Scientist: The target is a cupin domain-containing protein from Hyphomicrobiales, possibly just one domain of it: MPRPLLIDPKDCADEKWSDPNRGSYRYRQMLSSSVTDSDSFAAGIMAFSAGDQWAVHRHPEAEIYFGLEGEADVEVDGRLYRLKPETLLFIPGGSFHGVPPTPGRFRFFYAFATDRLENISYTFRDEA

The starting binder is a nanobody: EVQLVESGGGLVQAGGSLRLSCVASGIKDNNFARAWYRQPPGNERDWVATIYDFMDKLADSVKGRFTVSRDNAKNTLYLQMNSLEPEDTATYYCWDWGHTIWGQGTLVTVSS

Modelled complex:
Amino acid sequence: MPRPLLIDPKDCADEKWSDPNRGSYRYRQMLSSSVTDSDSFAAGIMAFSAGDQWAVHRHPEAEIYFGLEGEADVEVDGRLYRLKPETLLFIPGGSFHGVPPTPGRFRFFYAFATDRLENISYTFRDEA
Amino acid sequence: EVQLVESGGGLVQAGGSLRLSCVASGIKDNNFARAWYRQPPGNERDWVATIYDFMDKLADSVKGRFTVSRDNAKNTLYLQMNSLEPEDTATYYCWDWGHTIWGQGTLVTVSS
Repeated sequence: MPRPLLIDPKDCADEKWSDPNRGSYRYRQMLSSSVTDSDSFAAGIMAFSAGDQWAVHRHPEAEIYFGLEGEADVEVDGRLYRLKPETLLFIPGGSFHGVPPTPGRFRFFYAFATDRLENISYTFRDEA
Repeated sequence: EVQLVESGGGLVQAGGSLRLSCVASGIKDNNFARAWYRQPPGNERDWVATIYDFMDKLADSVKGRFTVSRDNAKNTLYLQMNSLEPEDTATYYCWDWGHTIWGQGTLVTVSS
């Protein structure tokens, strides 16, 4: 039974993807049933320093990115979309997407249409 | 199978120039992002340059001295390094983002 939450990213763990060859960014899980009582969304912030990347992958859940700081390209289904502050990129469920090595500091809010981040089944393009 | 092979490293005096090459094999239609990274002795791997389909970017520490380019007909990525400094000493790695694969690296040593 979810309750209202106000979440400050400073109070969230600073995490890294388990395989740095697939993802070298850092992220903070802010909303996920594994860390909070959520039933509808998993959300947080991804942060890239220059040269960080996120390998091309897909999952059944749809996703949004909302730009917070910096500018970088995001690939979705073979096309590049420039994400900048206050822009939103909708990534349909099942679409291959990733972030090529960024030219500088780049941060965005992410959200998945699911209640728990750890339940997302990632398929990387080099595996498919 | 995708493979990346770097070449062009060596010993050079400060102020000198080198051109590194990275030849990709096993792919022929992939124009996804490729990048150069370097790992100084005893240090973490640092990003140097990325080339996209429509743009290239370089780290602030090498802007004005290095350029990145590609030859799609030869499936080769280049790093032109000018005005080399001892701090540029590192193993330089090529990386293909689309296939998540690294080359073996080529050593650049800049002597004073």

Where does it sit?

Colleague: Mostly on target loops, around Asn21, Ala50 to Val56 and Gly98 to Pro103, with strand residues such as Glu75 and Leu80 and the helical Arg125 nearby. The binder's framework residues Tyr37 and Trp47 join its CDR loops in making contact. Numbering is sequential along each chain, with no antibody scheme. Every structure and effect here comes from computer prediction, and none is measured.

Scientist: The first candidate is Trp97→Phe in the binder's CDR3. The tryptophan lies against target Gln53, Val56, Glu75 and Gly98 to Pro101, and hydrogen-bonds to the backbone of Trp54 and Val99. Would the complex be more or less stable?

Colleague: Less stable, by prediction, with no reliable placement on the target. Phenylalanine is smaller and lacks the indole NH, so it probably sacrifices both packing and hydrogen bonding.

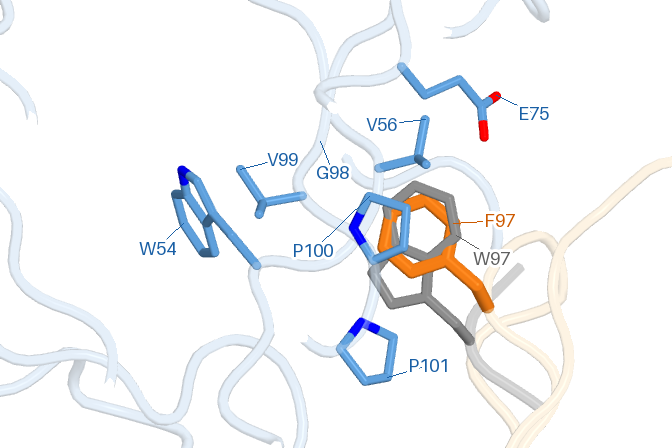
Trp97→Phe near target Trp54, Val56 and Val99, with the old side chain gray, the new one orange and target residues blue. The close-ups each come from a single predicted structure, whose polar contacts are dashed; the text goes by what most predictions agree on, which may be fewer bonds.

Scientist: Lys57→His changes a CDR2 residue resting on target Pro103. What is the impact on binding strength?

Colleague: Predicted strength increases greatly, making this the running best. Histidine touches the same proline, so the contacts alone don't explain the gain. A flat ring may suit proline better than a flexible, charged chain.

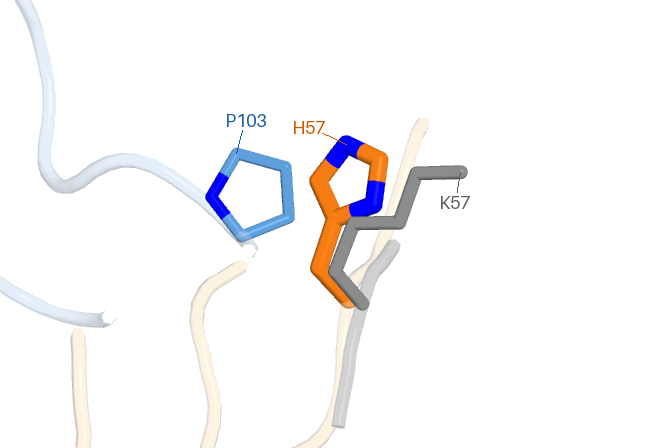
Lys57→His beside target Pro103.

Scientist: With His57 in place, Trp97 also hydrogen-bonds to target Gln53 and touches Ala55. Does Trp97→Phe weaken binding here?

Colleague: Yes, sharply in the prediction, and no dependable pose emerges. His57 apparently cannot compensate for losing the indole.

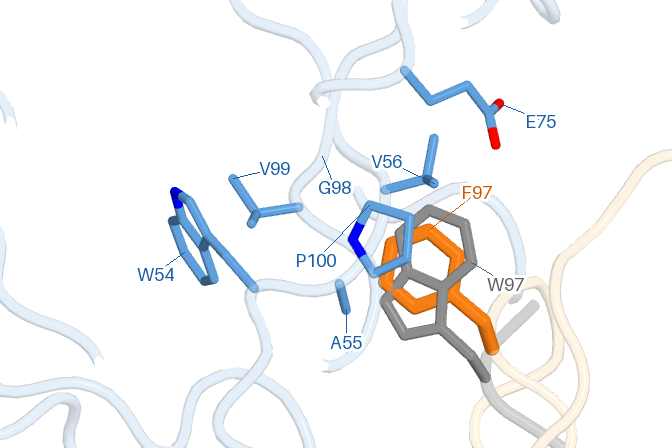
Trp97→Phe near target Trp54, Ala55 and Val99.

Scientist: Ala35, in CDR1, just grazes target Pro101. Would Ala35→Met make the complex more or less stable?

Colleague: Much less stable as modelled, with no settled pose. There may be too little room for a long side chain.

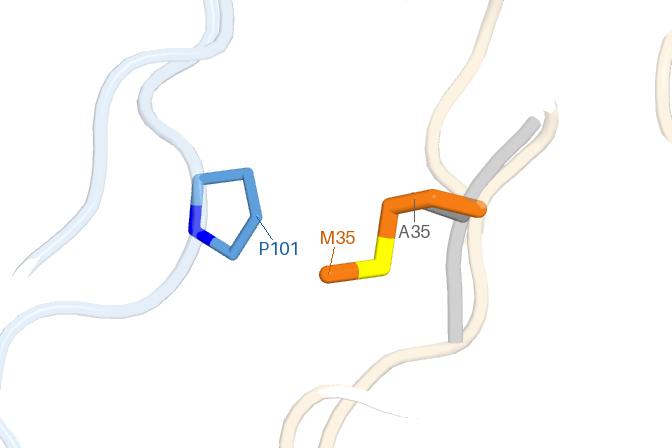
Ala35→Met beside target Pro101.

Scientist: Next come Phe32→Ile, Tyr52→Ser, Gly98→Arg and Thr100→Ser together. Phe32 touches target Arg125, while Tyr52 hydrogen-bonds to Glu75 and lies on Leu80 and Pro100. The binder's Gly98 brushes target Arg125 and Asp126, and Thr100 hydrogen-bonds to Asp126. What happens to binding strength?

Colleague: It is predicted to fall steeply, leaving the placement uncertain. Losing Tyr52's ring could cost packing, but no single change can be blamed.

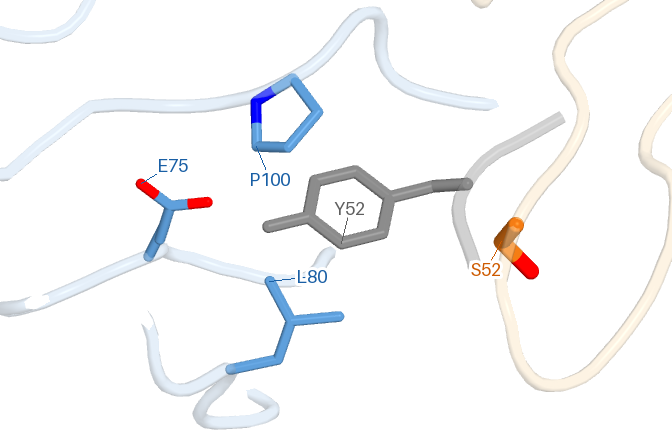
Tyr52→Ser overlaid on the earlier design's pose, near target Glu75, Leu80 and Pro100.

Scientist: Take Met55→Arg, His57→Phe, Gly98→Ile and Thr100→Ser. Met55, in CDR2, has no consistent contact, His57 rests on target Pro103, and Gly98 and Thr100 lie by Asp126. Does this weaken binding?

Colleague: No, it strengthens predicted binding, and all these changes carry forward as the running best. Arg55 forms a salt bridge with target Asp73, though close to the like-charged Arg82. Phe57 keeps Pro103, Ile98 meets Val56, and Ser100 gives up Asp126 to skim Asn21, Arg22 and Ala55. Tyr52 shifts its hydrogen bond from Glu75 to Asp73, and Phe32 leaves Arg125. The charge pair and added nonpolar contact plausibly help, though their shares are unresolved.

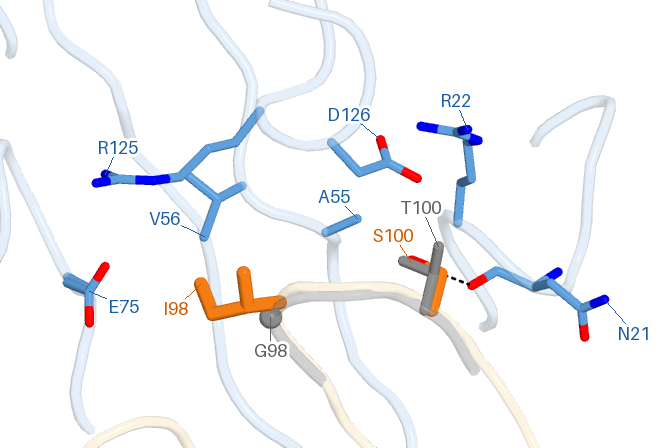
Thr100→Ser and Gly98→Ile near target Asn21, Arg22, Val56 and Asp126.

Scientist: Now Ala35→Thr, Tyr52→Lys, Asp53→Pro and Arg55→Lys. Ala35 grazes target Pro101, Tyr52 and Arg55 engage Asp73, and Asp53 touches Leu80. Is the complex more or less stable?

Colleague: Far less stable, the prediction says, with no convincing pose. Lysine could pair with Asp73 but cannot replace an aromatic face, and proline may distort CDR2.

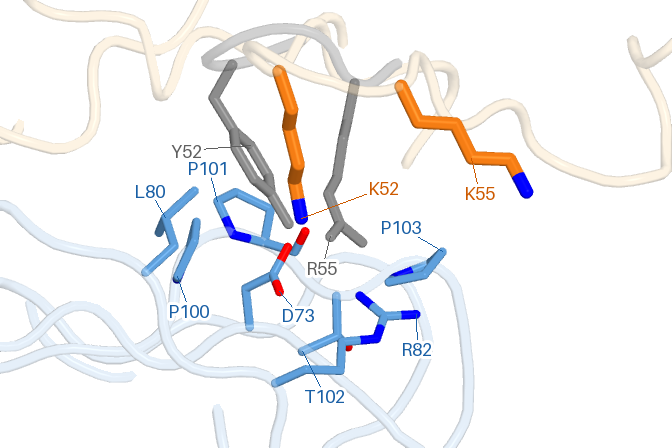
Tyr52→Lys and Arg55→Lys overlaid on the earlier design's pose, near target Asp73, Leu80 and Arg82.

Scientist: Tyr52→Phe, Asp53→Asn, Arg55→Phe and Phe57→Arg alter CDR2's contacts with target Asp73, Leu80, Pro100 and Pro103. What is the impact?

Colleague: Computed binding strength drops heavily, and the binder finds no clear position. Neither new phenylalanine can hydrogen-bond to Asp73, and the ring by Pro103 is gone, so several losses may combine.

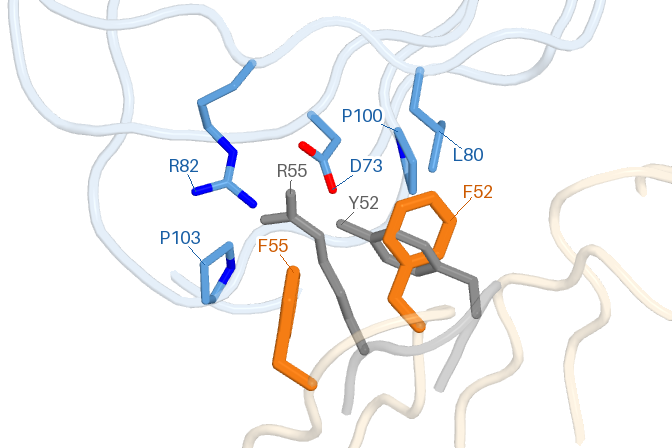
Tyr52→Phe and Arg55→Phe near target Asp73, Leu80 and Arg82.

Scientist: Consider Arg34→Phe, Arg55→Thr, Trp97→Phe and Ser100→Asn. Arg34 has no lasting contact, Arg55 pairs with target Asp73, Trp97 lies between the target loops, and Ser100 skims Asn21. Do they weaken binding?

Colleague: Yes, severely as predicted, with no trustworthy pose. Trp97→Phe is harmful alone, so this says little about the others.

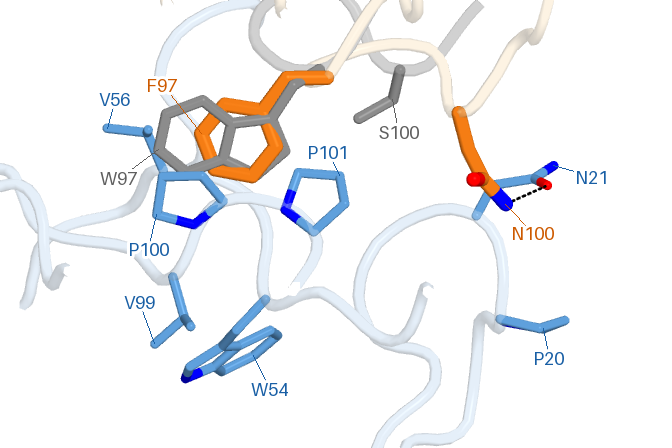
Trp97→Phe and Ser100→Asn near target Asn21, Trp54 and Val99.

Scientist: What about Asn31→Leu, Trp97→Leu, Ile98→Leu and His99→Phe? Asn31 makes no regular contact, Trp97 and Ile98 share target Val56, and His99 brushes Asp126. More or less stable?

Colleague: The modelled complex is much less stable and its arrangement unresolved. Leucine at 97 offers neither a broad ring nor a side-chain hydrogen bond, which is a likely contributor.

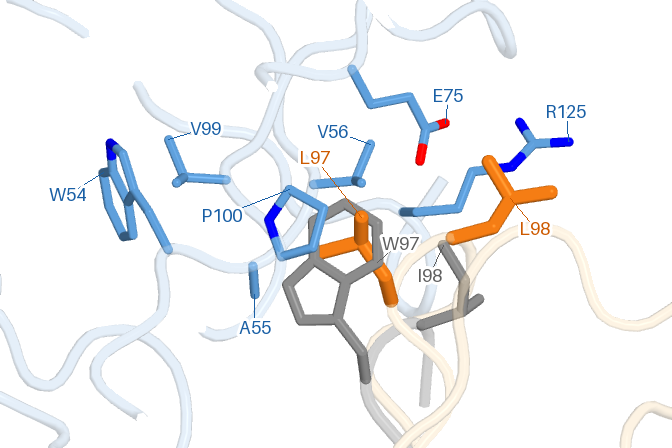
Trp97→Leu and Ile98→Leu near target Trp54, Val56 and Val99.

Scientist: And Trp97→Phe alone on this running best, where the tryptophan still hydrogen-bonds to target Gln53, Trp54 and Val99? How does binding strength respond?

Colleague: Predicted strength decreases greatly, without a reliable pose. The need for tryptophan seems to persist despite the added contacts elsewhere.

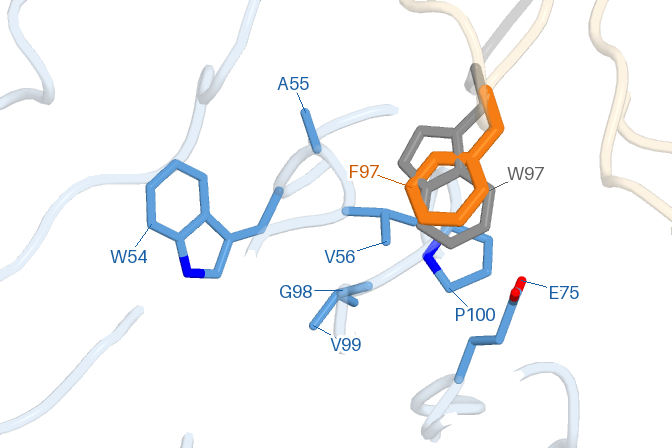
Trp97→Phe near target Trp54, Val56 and Val99.

Scientist: The next candidate has Tyr52→Phe, Asp53→Gln, Phe57→Tyr and Ile98→Ala. The old residues touch target Asp73, Leu80, Pro100, Pro103 and Val56 between them. Does it weaken binding?

Colleague: Yes, predicted binding is far weaker. Gln53 keeps Leu80 and Tyr57 keeps Pro103. Phe52 still touches Asp73 and Leu80 but loses the hydrogen bond and Pro100. Ala98 leaves Val56 and only grazes Arg125, while the binder's Thr50 loses Pro101. The missing hydroxyl and thinner packing may both matter.

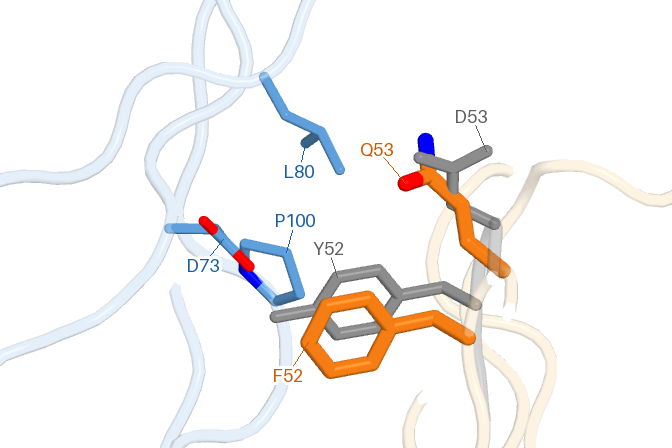
Tyr52→Phe and Asp53→Gln near target Asp73, Leu80 and Pro100.

Scientist: Arg55→Tyr replaces the residue paired with target Asp73 and close to Arg82. Would the complex be more or less stable?

Colleague: Less stable, by prediction. Tyrosine makes only glancing contact with either. This isolated change suggests the salt bridge is worth more than any relief from repulsion by Arg82.

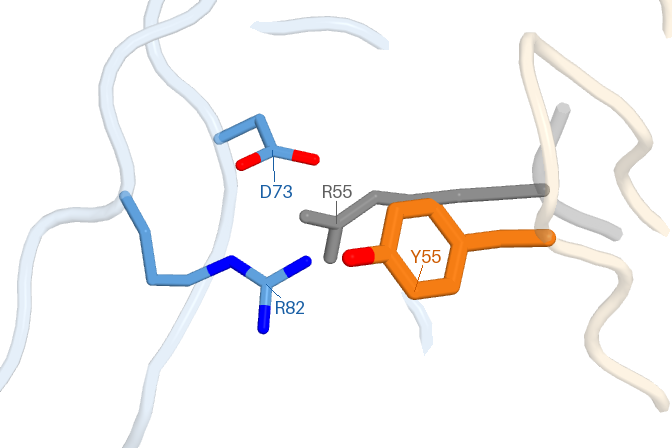
Arg55→Tyr beside target Asp73 and Arg82.

Scientist: Now Thr50→Tyr, Phe57→Tyr, Trp95→His and Ser100→Glu. Thr50 rests on target Pro101 and Phe57 on Pro103. Trp95 brushes Asn21, Gln53 and Pro101, and Ser100 skims Asn21, Arg22 and Ala55. What is the impact?

Colleague: Expected binding strength falls sharply, and no pose is well supported. Tyrosine at 50 might crowd Pro101, though the other changes could contribute.

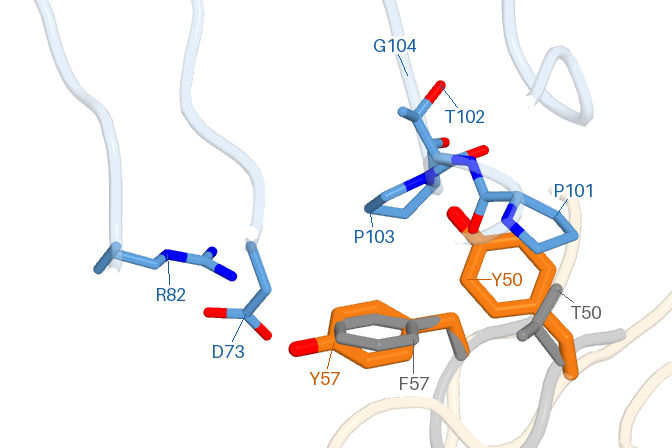
Phe57→Tyr and Thr50→Tyr overlaid on the earlier design's pose, near target Pro101, Thr102 and Pro103.

Scientist: Do Tyr52→Trp, Arg55→Asn, Trp95→Ser and Trp97→Phe weaken binding? Tyr52 and Arg55 hold target Asp73, while both tryptophans reach Gln53 and Pro101.

Colleague: Yes, greatly in the prediction, leaving the placement in doubt. Both original Asp73 partners go along with the indole at 97, so the damage probably has several sources.

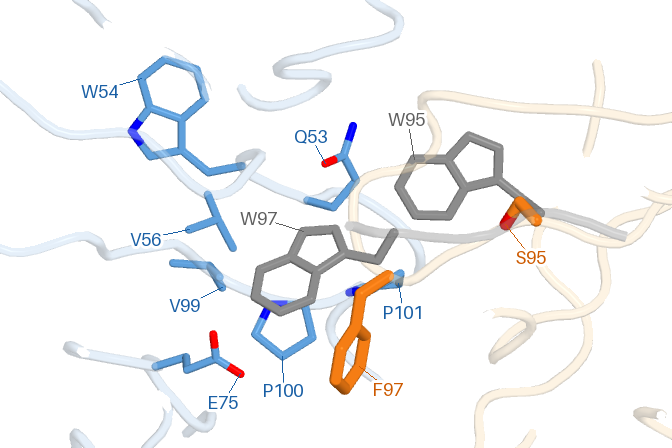
Trp97→Phe and Trp95→Ser overlaid on the earlier design's pose, near target Gln53, Trp54 and Pro101.

Scientist: Ala35→Gln, Arg55→Lys, Trp97→Leu and Ser100→Asn affect contacts with target Pro101, Asp73, Val99 and Asn21, respectively. More or less stable?

Colleague: Much less stable as computed, with no firm pose. Lysine keeps the charge at 55, but losing Trp97 and enlarging Ala35 could mask whether it serves.

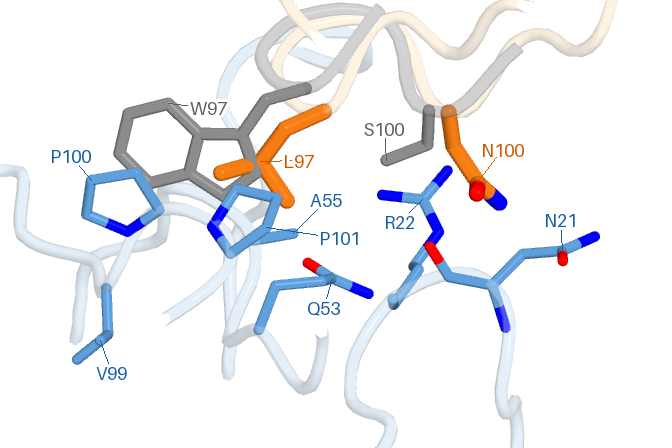
Trp97→Leu and Ser100→Asn overlaid on the earlier design's pose, near target Asn21, Gln53 and Val99.

Scientist: Take Phe54→Asp, Arg55→Ser, Trp97→Phe and Ile98→Lys. Phe54 has no consistent contact, Arg55 pairs with target Asp73, and Trp97 and Ile98 meet Val56. What happens to binding strength?

Colleague: It decreases steeply in the prediction, and no credible pose remains. Losing both the salt bridge and the indole could account for that, leaving Asp54's effect unknown.

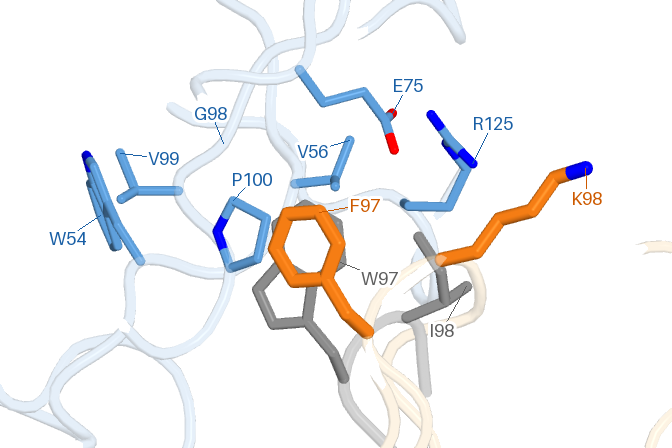
Trp97→Phe and Ile98→Lys near target Val56, Glu75 and Val99.

Scientist: Tyr52→Phe, Arg55→Trp, Phe57→Ile and Trp97→Phe replace partners of target Asp73, Pro103 and Val99. Does this weaken binding?

Colleague: Yes, predicted binding is far weaker, with the position undetermined. Nonpolar bulk seems a poor substitute for the specific polar bonds removed.

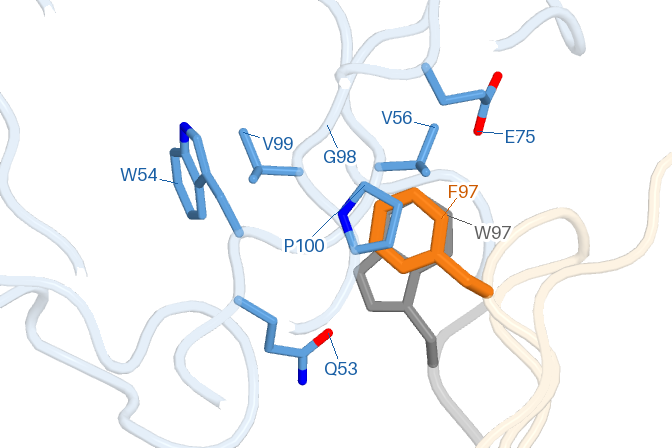
Trp97→Phe near target Gln53, Trp54 and Val99.

Scientist: Ile98→Lys alone replaces the side chain against target Val56. Would the complex be more or less stable?

Colleague: Much less stable, by prediction. Lysine gains a salt bridge with target Glu75, but the Val56 contact disappears and Thr50 loses Pro101. The new charge pair apparently cannot repay the lost packing and the cost of shedding water.

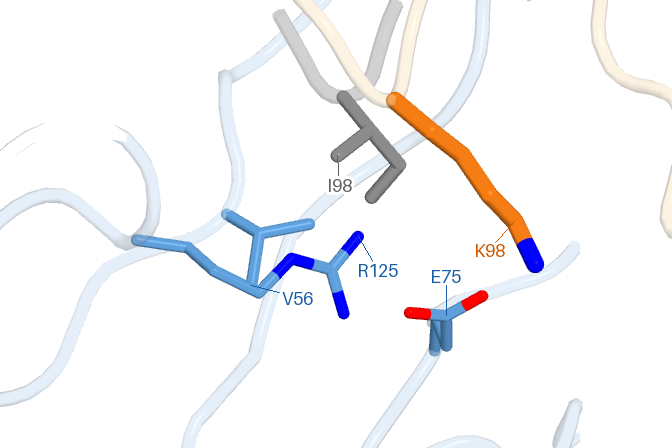
Ile98→Lys near target Val56, Glu75 and Arg125.

Scientist: Which design is best overall?

Colleague: The one with Met55→Arg, Lys57→Phe (by way of histidine), Gly98→Ile and Thr100→Ser. Its predicted binding is far better than the start's, though confidence in the interface is only moderate. Its sequence is: EVQLVESGGGLVQAGGSLRLSCVASGIKDNNFARAWYRQPPGNERDWVATIYDFRDFLADSVKGRFTVSRDNAKNTLYLQMNSLEPEDTATYYCWDWIHSIWGQGTLVTVSS

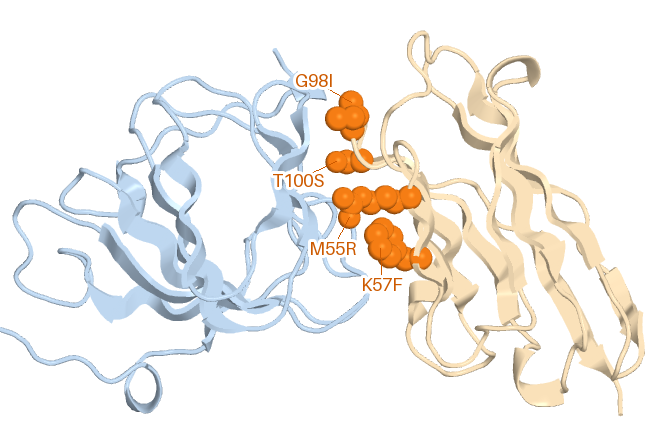
The whole final complex, with the target pale blue, the binder pale orange and side chains that differ from the start as orange spheres.

Scientist: So what does this target want from a binder?

Colleague: The predictions favor tryptophan at binder position 97 most clearly, packed against target Val56 and Gly98 to Pro101 and hydrogen-bonded to Gln53 and the Trp54 and Val99 backbone. They favor arginine at 55 for Asp73, a ring at 57 against Pro103, and isoleucine over lysine at 98, beside Val56. Tyr52 appears useful for bonding to Asp73 while covering Leu80 and Pro100, although it is never changed alone.

Around these, the favored design keeps Thr50 on target Pro101, Asp53 on Leu80, and the framework contacts: Tyr37 with Gly51, Trp47 with Ala50, Gly51 and Pro103, and Trp102 with Asn21. The predictions argue against shrinking Trp97, adding bulk at Ala35, dropping the charge at 55, or trading the packing at 98 for a salt bridge.